User: Which surface of the target does this nanobody cover? The target is an anti-sigma factor antagonist from Gammaproteobacteria.

Target: MTIQSQLDTSNKQLTIHVGQRFDFRVHREFRDCYTSTDGANSTYVINLENTTYMDSSALGMLLLLREHSGGETSRLILRKVKPELMKILRISNFDQLFTIENG

Starting nanobody: QVQLVESGGGLVQVGGSLRLSCVVSGSVPNIRAIGWYRQAPGKRREMVADILRDGKTIYAGSVKGRFTISRDNAKKTSYLQMNNVKPEDTGVYYCRLLGTYEYWGQGTQVTVSS

Co-folded model of the target and the binder:
């Protein structure tokens, strides 16, 4: 599986682990991790420690999760983002839409 | 450099009250949430309360009705009012802030004694 998730109901947190590639091929798996969760009251952590590639479809998938989780009130944290992917996020202004774990 | 500094921890008797403060120093644009977590010895860190950009509050079930989170944007300060404390509330309380980055304070010890 290129997508794995862990739900912590006591902390109202869902962690989604993305594999090496974050692109359209994982669209269904990614969506299925969160669609049944209570977005307005949950924190979402996207672990990118193993992710070395991401494209515009991945950005779209993150935007859909952001809308599920409350838009401007969303608690969506991107963790362990590699420098190359960080450049993509900054060029697209996604660092203004999401929280990035600092170190 | 952003820093979160907690204060107000200490010894409190069962059933008593304590107020924790978290002061944010430095510039943090786009704050989405500021909240409190706690960690008892030998346990994982757990969420206590969050206050979101729009003012919505979210509480752990174990503290709902007893604890109140608030903030003062002018002072860049978040507060956790702890009422009717129980022994289970003992632990290190950490301030967490979600902006462009996730920031944590160093923690303040709360000890509930009988």

Advisor: Mainly the target's C-terminal stretch, from helical Asp95 and Leu97 through the loop spanning Phe98 to Asn102, plus Thr73 in another loop. The binder's CDR3 lies along that stretch, with Arg32 of CDR1 beside it. Numbering is sequential along each chain, without an antibody scheme. Every structure and binding effect here is computed rather than measured.

User: R96K+E102D: keep or toss, binding-wise?

Advisor: Toss; predicted binding worsens sharply. In the binder's CDR3, Arg96 only grazes target Arg75, and Glu102 brushes target Ile77, Thr99 and Asn102. Both changes shorten the side chain and preserve charge, yet no reliable pose emerges. Such faint contacts don't explain the loss.

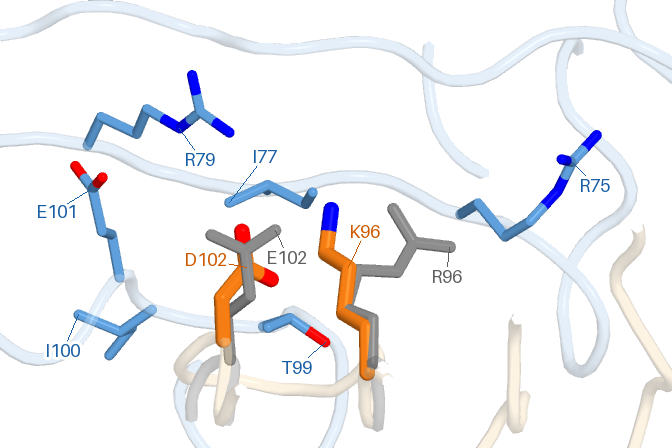
R96K+E102D on the working design's pose near target Arg75, Ile77 and Thr99, with old side chains gray, new ones orange and target residues blue. In every panel, a dashed line is a polar contact in that particular model; the text goes by what most predictions agree on, which may be fewer bonds.

User: Does P29L+T100G+E102L leave binding intact?

Advisor: No, predicted binding is badly impaired, with no convincing pose. Binder Pro29 has no steady contact, but Thr100 rests against target Asp95 and hydrogen-bonds, backbone to backbone, with target Ile100. Glycine might loosen that pairing, though the three changes can't be separated.

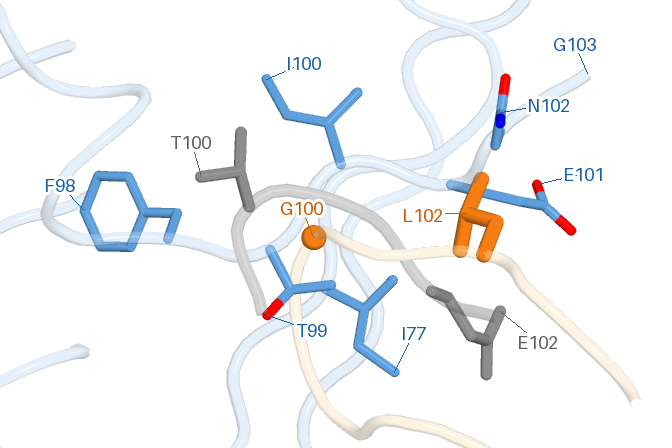
T100G and E102L on the working design's pose, beside target Ile77 and Ile100.

User: How does D54S+Y101G+E102L fare against the working design?

Advisor: Far worse, by prediction, and its placement is uncertain. Binder Asp54 in CDR2 has no steady partner, whereas Tyr101 lies against target Ile100 and Asn102. Removing that ring plausibly costs useful packing.

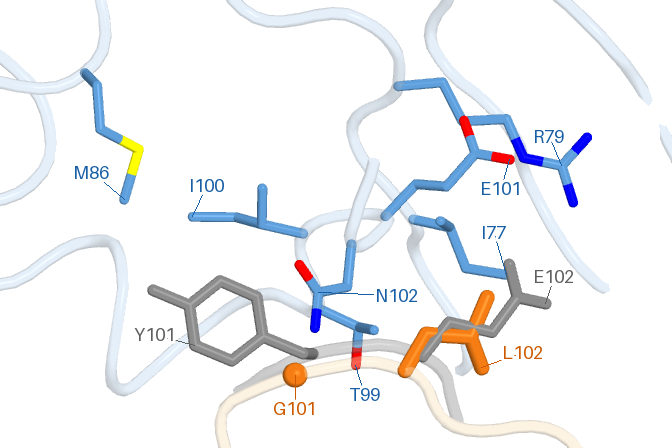
Y101G and E102L on the working design's pose, near target Ile100 and Asn102.

User: What verdict would you give T100K+Y101I+E102M?

Advisor: Neutral; predicted binding is about flat, so the starting sequence remains the working design. The pose differs, however. Binder positions 100 and 101 lose their steady contacts, and Met102 settles against target Ser57 and Gly60. That says little about what suits the original site.

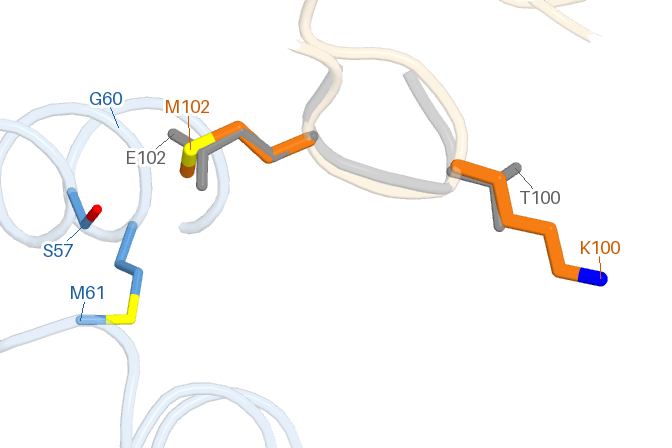
T100K and E102M, with the old binder laid onto the new pose, and target Ser57, Gly60 and Met61.

User: Keep or toss Y101W+E102M?

Advisor: Keep; predicted binding improves greatly, making this the working design. Binder Trp101 retains the packing on target Ile100 and Asn102 and reaches Gly103. Met102 gains a backbone hydrogen bond with target Ile100 and leans on Glu101. Elsewhere, binder Met47 and Ile58 now meet target Asn11 and Asn41, respectively. A broader ring may help, as may removing a negative charge near target Glu101.

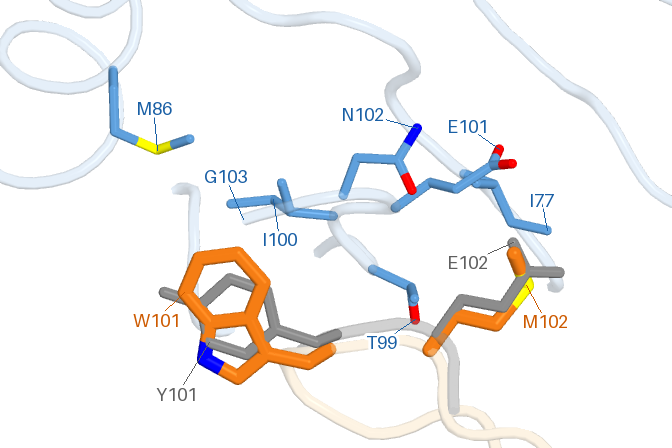
Y101W+E102M beside target Ile100, Glu101, Asn102 and Gly103.

User: Does binding survive I31F+T100N?

Advisor: No, it is predicted to fall steeply, and no dependable pose is found. Binder Ile31 in CDR1 has no steady contact, while Thr100 touches target Asp95 and pairs with the target's Ile100 backbone. Asparagine could in principle keep that bond, so the contacts leave the result unexplained.

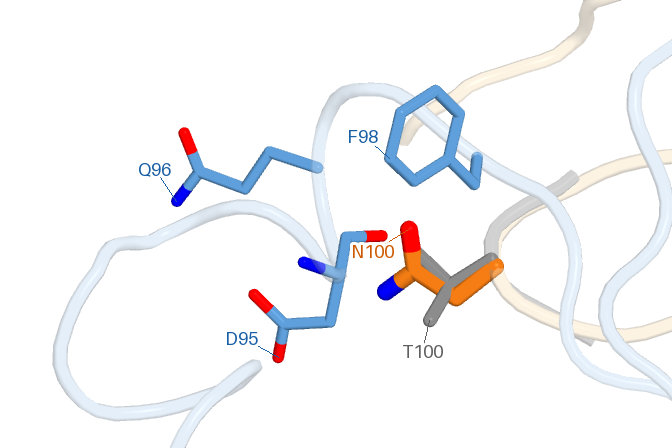
T100N on the working design's pose, near target Asp95, Gln96 and Phe98.

User: How does R32F+M102R compare?

Advisor: It fares far worse in the prediction, with no settled pose. Binder Arg32 hydrogen-bonds to target Thr99 and the backbone of Gln96 and Phe98, and packs against Leu97 and Phe98. A phenylalanine side chain can't donate those bonds. Arginine at binder 102 also puts a charge where methionine packs, so either change could be responsible.

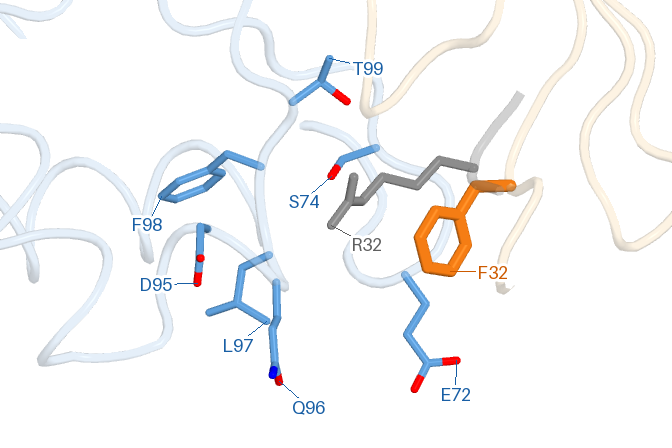
R32F on the working design's pose, facing target Gln96 through Thr99.

User: Your verdict on D50T+D54P?

Advisor: Unfavourable; expected binding goes far down, without a credible pose. In the binder's CDR2, Asp50 forms a salt bridge with target Arg75, and Asp54 touches target Thr73. Threonine removes the bridging charge, and proline may distort the loop.

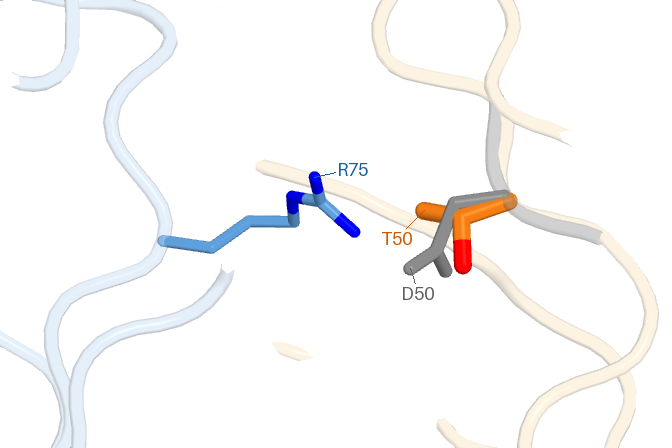
D50T on the working design's pose, opposite target Arg75.

User: I31F+Y59D+M102L: keep or toss?

Advisor: Keep; predicted binding improves, and this becomes the working design. Binder Leu102 preserves the backbone bond to target Ile100 and the contact with Glu101, and adds packing on Ile77, a hydrophobic strand residue suited to leucine. Binder Asp59 keeps tyrosine's backbone bond to target Lys12, Phe31 still has no steady partner, and Asn30 now touches target Gln96. The new hydrophobic contact is a plausible contributor, but it isn't isolated.

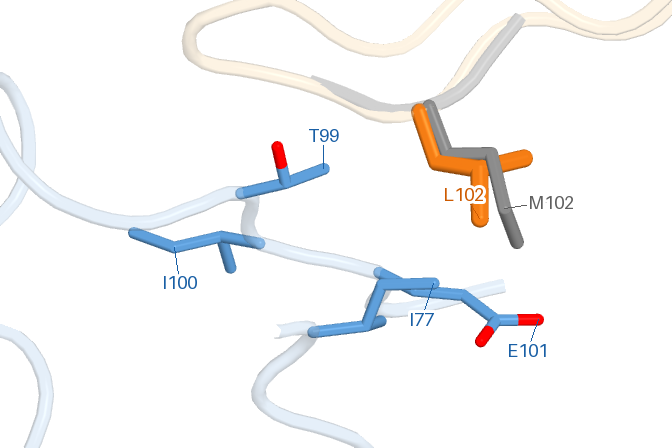
M102L among target Ile77, Thr99, Ile100 and Glu101.

User: Does K56M+T100R leave binding intact?

Advisor: No, modelled binding drops heavily, and no trustworthy pose remains. Binder Lys56 in CDR2 hydrogen-bonds to target Asn41 and the backbone of Ala40, which methionine's side chain can't reproduce. A long, charged arginine at binder 100 might also disturb the backbone pairing with target Ile100.

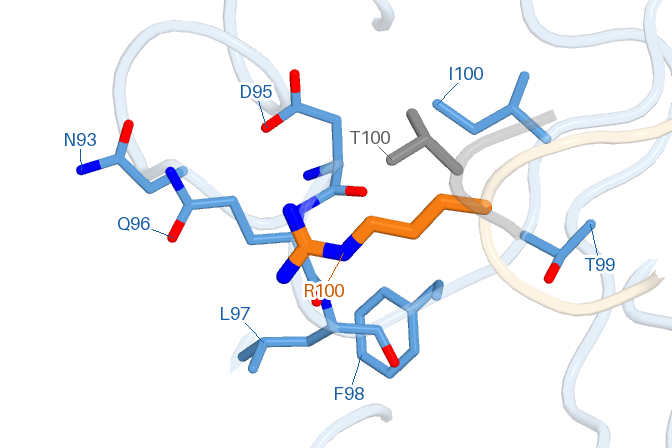
T100R on the working design's pose, near target Asp95, Phe98 and Ile100.

User: How does N30Y+R96T fare?

Advisor: Far worse, as computed, with no clear pose. Binder Asn30 sits against target Gln96, where tyrosine may be too bulky. Binder Arg96 lies close to target Arg75, so removing its charge might seem helpful. Both candidates replacing it do poorly, perhaps because it supports the binder's loop, though neither changes it alone.

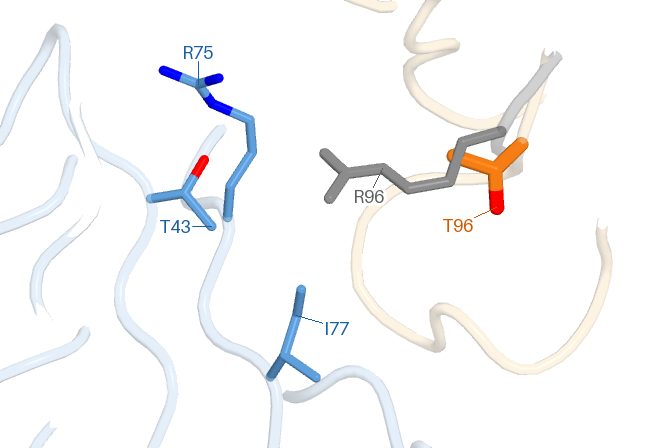
R96T on the working design's pose, near target Thr43, Arg75 and Ile77.

User: What's the verdict on D59Y+T100N+W101R?

Advisor: Unfavourable; predicted binding plunges, and the pose is unresolved. Binder positions 59 and 100 bond through their backbones to target Lys12 and Ile100, respectively, and Tyr59 merely returns. The likelier problem is replacing binder Trp101, which covers hydrophobic target Ile100, with a charged residue.

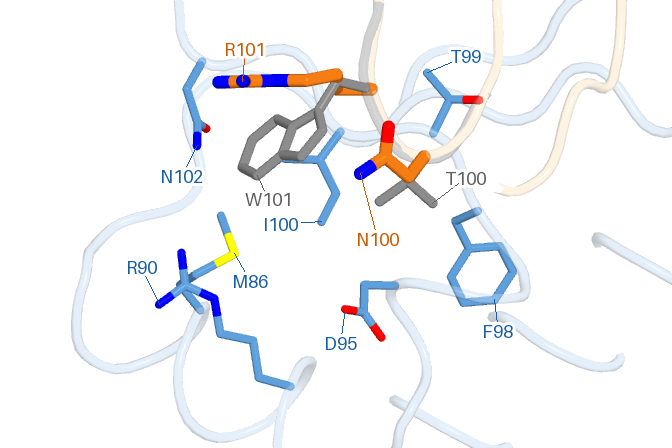
T100N and W101R on the working design's pose, near target Arg90, Asp95 and Ile100.

User: Keep or toss L98W+T100N+L102R?

Advisor: Toss; predicted binding is much weaker, with no firm placement. Binder Leu98 nestles against target Arg75, Ile77 and Thr99, and Leu102 also touches Ile77. Tryptophan may crowd this patch, while arginine brings charge to it. The effect of binder Asn100 can't be separated from theirs.

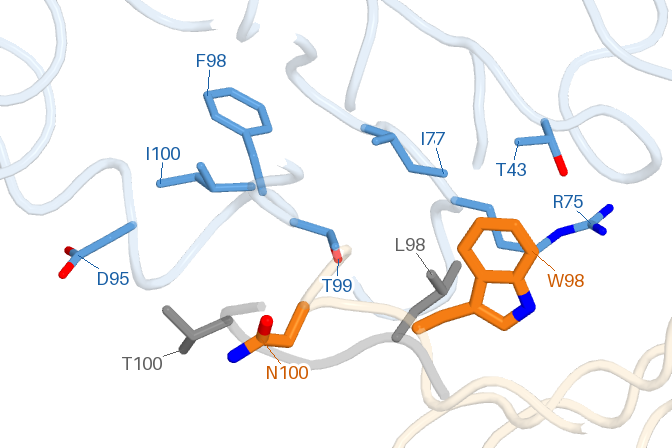
L98W and T100N on the working design's pose, near target Arg75, Ile77 and Thr99.

User: Does binding hold up with N30R+I58E+L102W?

Advisor: No, it is expected to suffer severely, and no reliable pose appears. Three binder contacts are altered together: Asn30 with target Gln96, Ile58 with target Asn41, and Leu102 with target Ile77 and Glu101. Added charge at the first two or bulk at the third could spoil the fit.

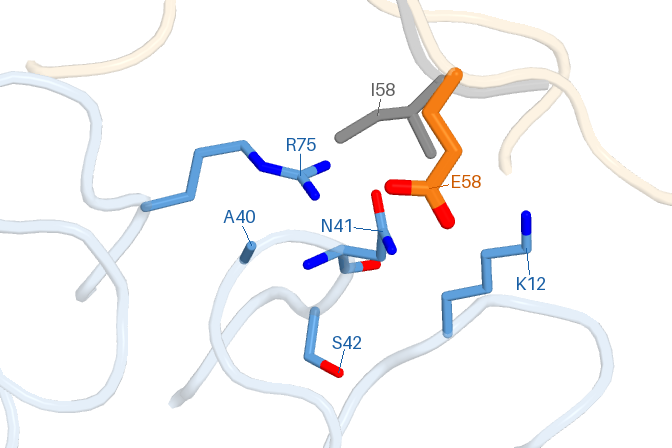
I58E on the working design's pose, near target Lys12 and Asn41.

User: How does N30S+K56W+L98Q compare with the working design?

Advisor: Its predicted binding is far worse, without a convincing pose. Serine shortens binder Asn30 beside target Gln96, tryptophan replaces the lysine bonding to target Ala40 and Asn41, and glutamine puts a polar group against target Ile77. Any of these could contribute.

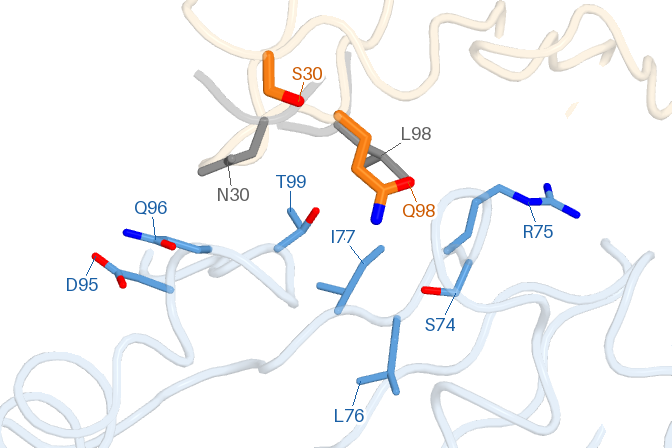
L98Q and N30S on the working design's pose, near target Arg75, Ile77 and Gln96.

User: What verdict would you give T100N+W101Y?

Advisor: Favourable; predicted binding goes up, so both changes are carried forward. Binder Asn100 keeps the backbone bond with target Ile100, and the restored Tyr101 still packs on that residue. Binder Asn30 trades its packing on target Gln96 for a hydrogen bond to its backbone, which may help. Asn100 also appears in three poor candidates, so its effect evidently depends on the accompanying residues.

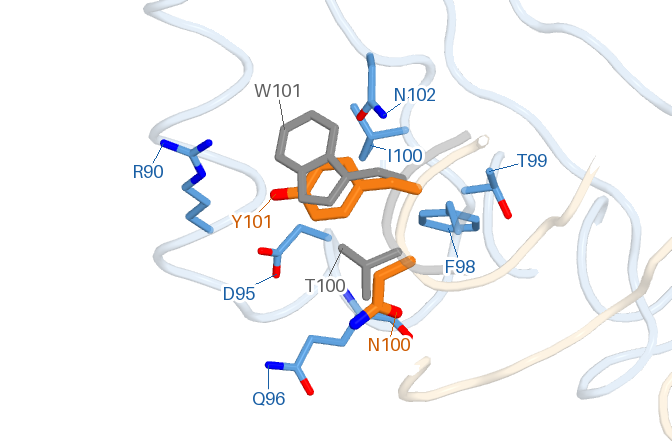
T100N+W101Y near target Asp95, Gln96 and Ile100.

User: Which design comes out best overall?

Advisor: That one, carrying I31F+Y59D+T100N+E102L relative to the start. Its predicted binding is far better than the starting nanobody's, and its modelled interface is confident.

Final nanobody: QVQLVESGGGLVQVGGSLRLSCVVSGSVPNFRAIGWYRQAPGKRREMVADILRDGKTIDAGSVKGRFTISRDNAKKTSYLQMNNVKPEDTGVYYCRLLGNYLYWGQGTQVTVSS

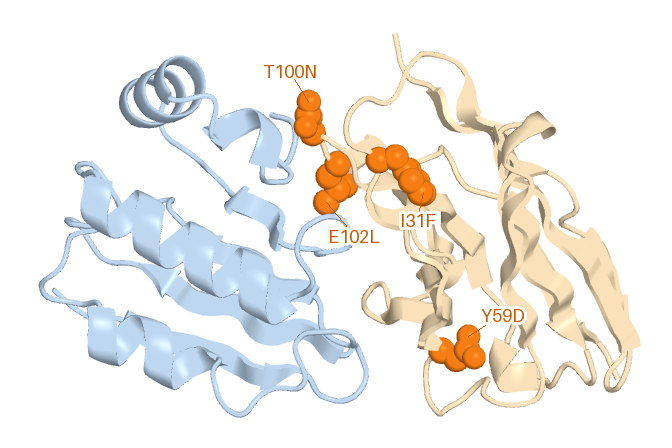
The final complex, with the target pale blue, the binder pale orange and side chains that differ from the start as orange spheres.

User: So what does this target want from a binder?

Advisor: The predictions favor a CDR3 that follows the target's C-terminal loop, with binder Gly99 bonding to target Thr99, and binder positions 100 and 102 pairing with the backbone of target Ile100. Position 100 takes threonine or asparagine, depending on context. They also favor an aromatic residue at binder 101 over target Ile100, and medium-sized hydrophobic residues, such as leucine, at binder 98 and 102 against target Ile77.

Around that core, they favor retaining polar partners: binder Arg32 for target Gln96 through Thr99, Asn30 for target Gln96, Asp50 for target Arg75, and Lys56 for target Asn41. Binder Met47, Ile58 and the backbone of position 59 extend the interface across target Asn11, Lys12 and Asn41.

They argue against replacing those polar partners or binder Arg96, against glycine or arginine at binder 100 and 101, against tryptophan or glutamine at 98, and against tryptophan or arginine at 102. Every candidate combines changes, so each single-position preference remains an inference.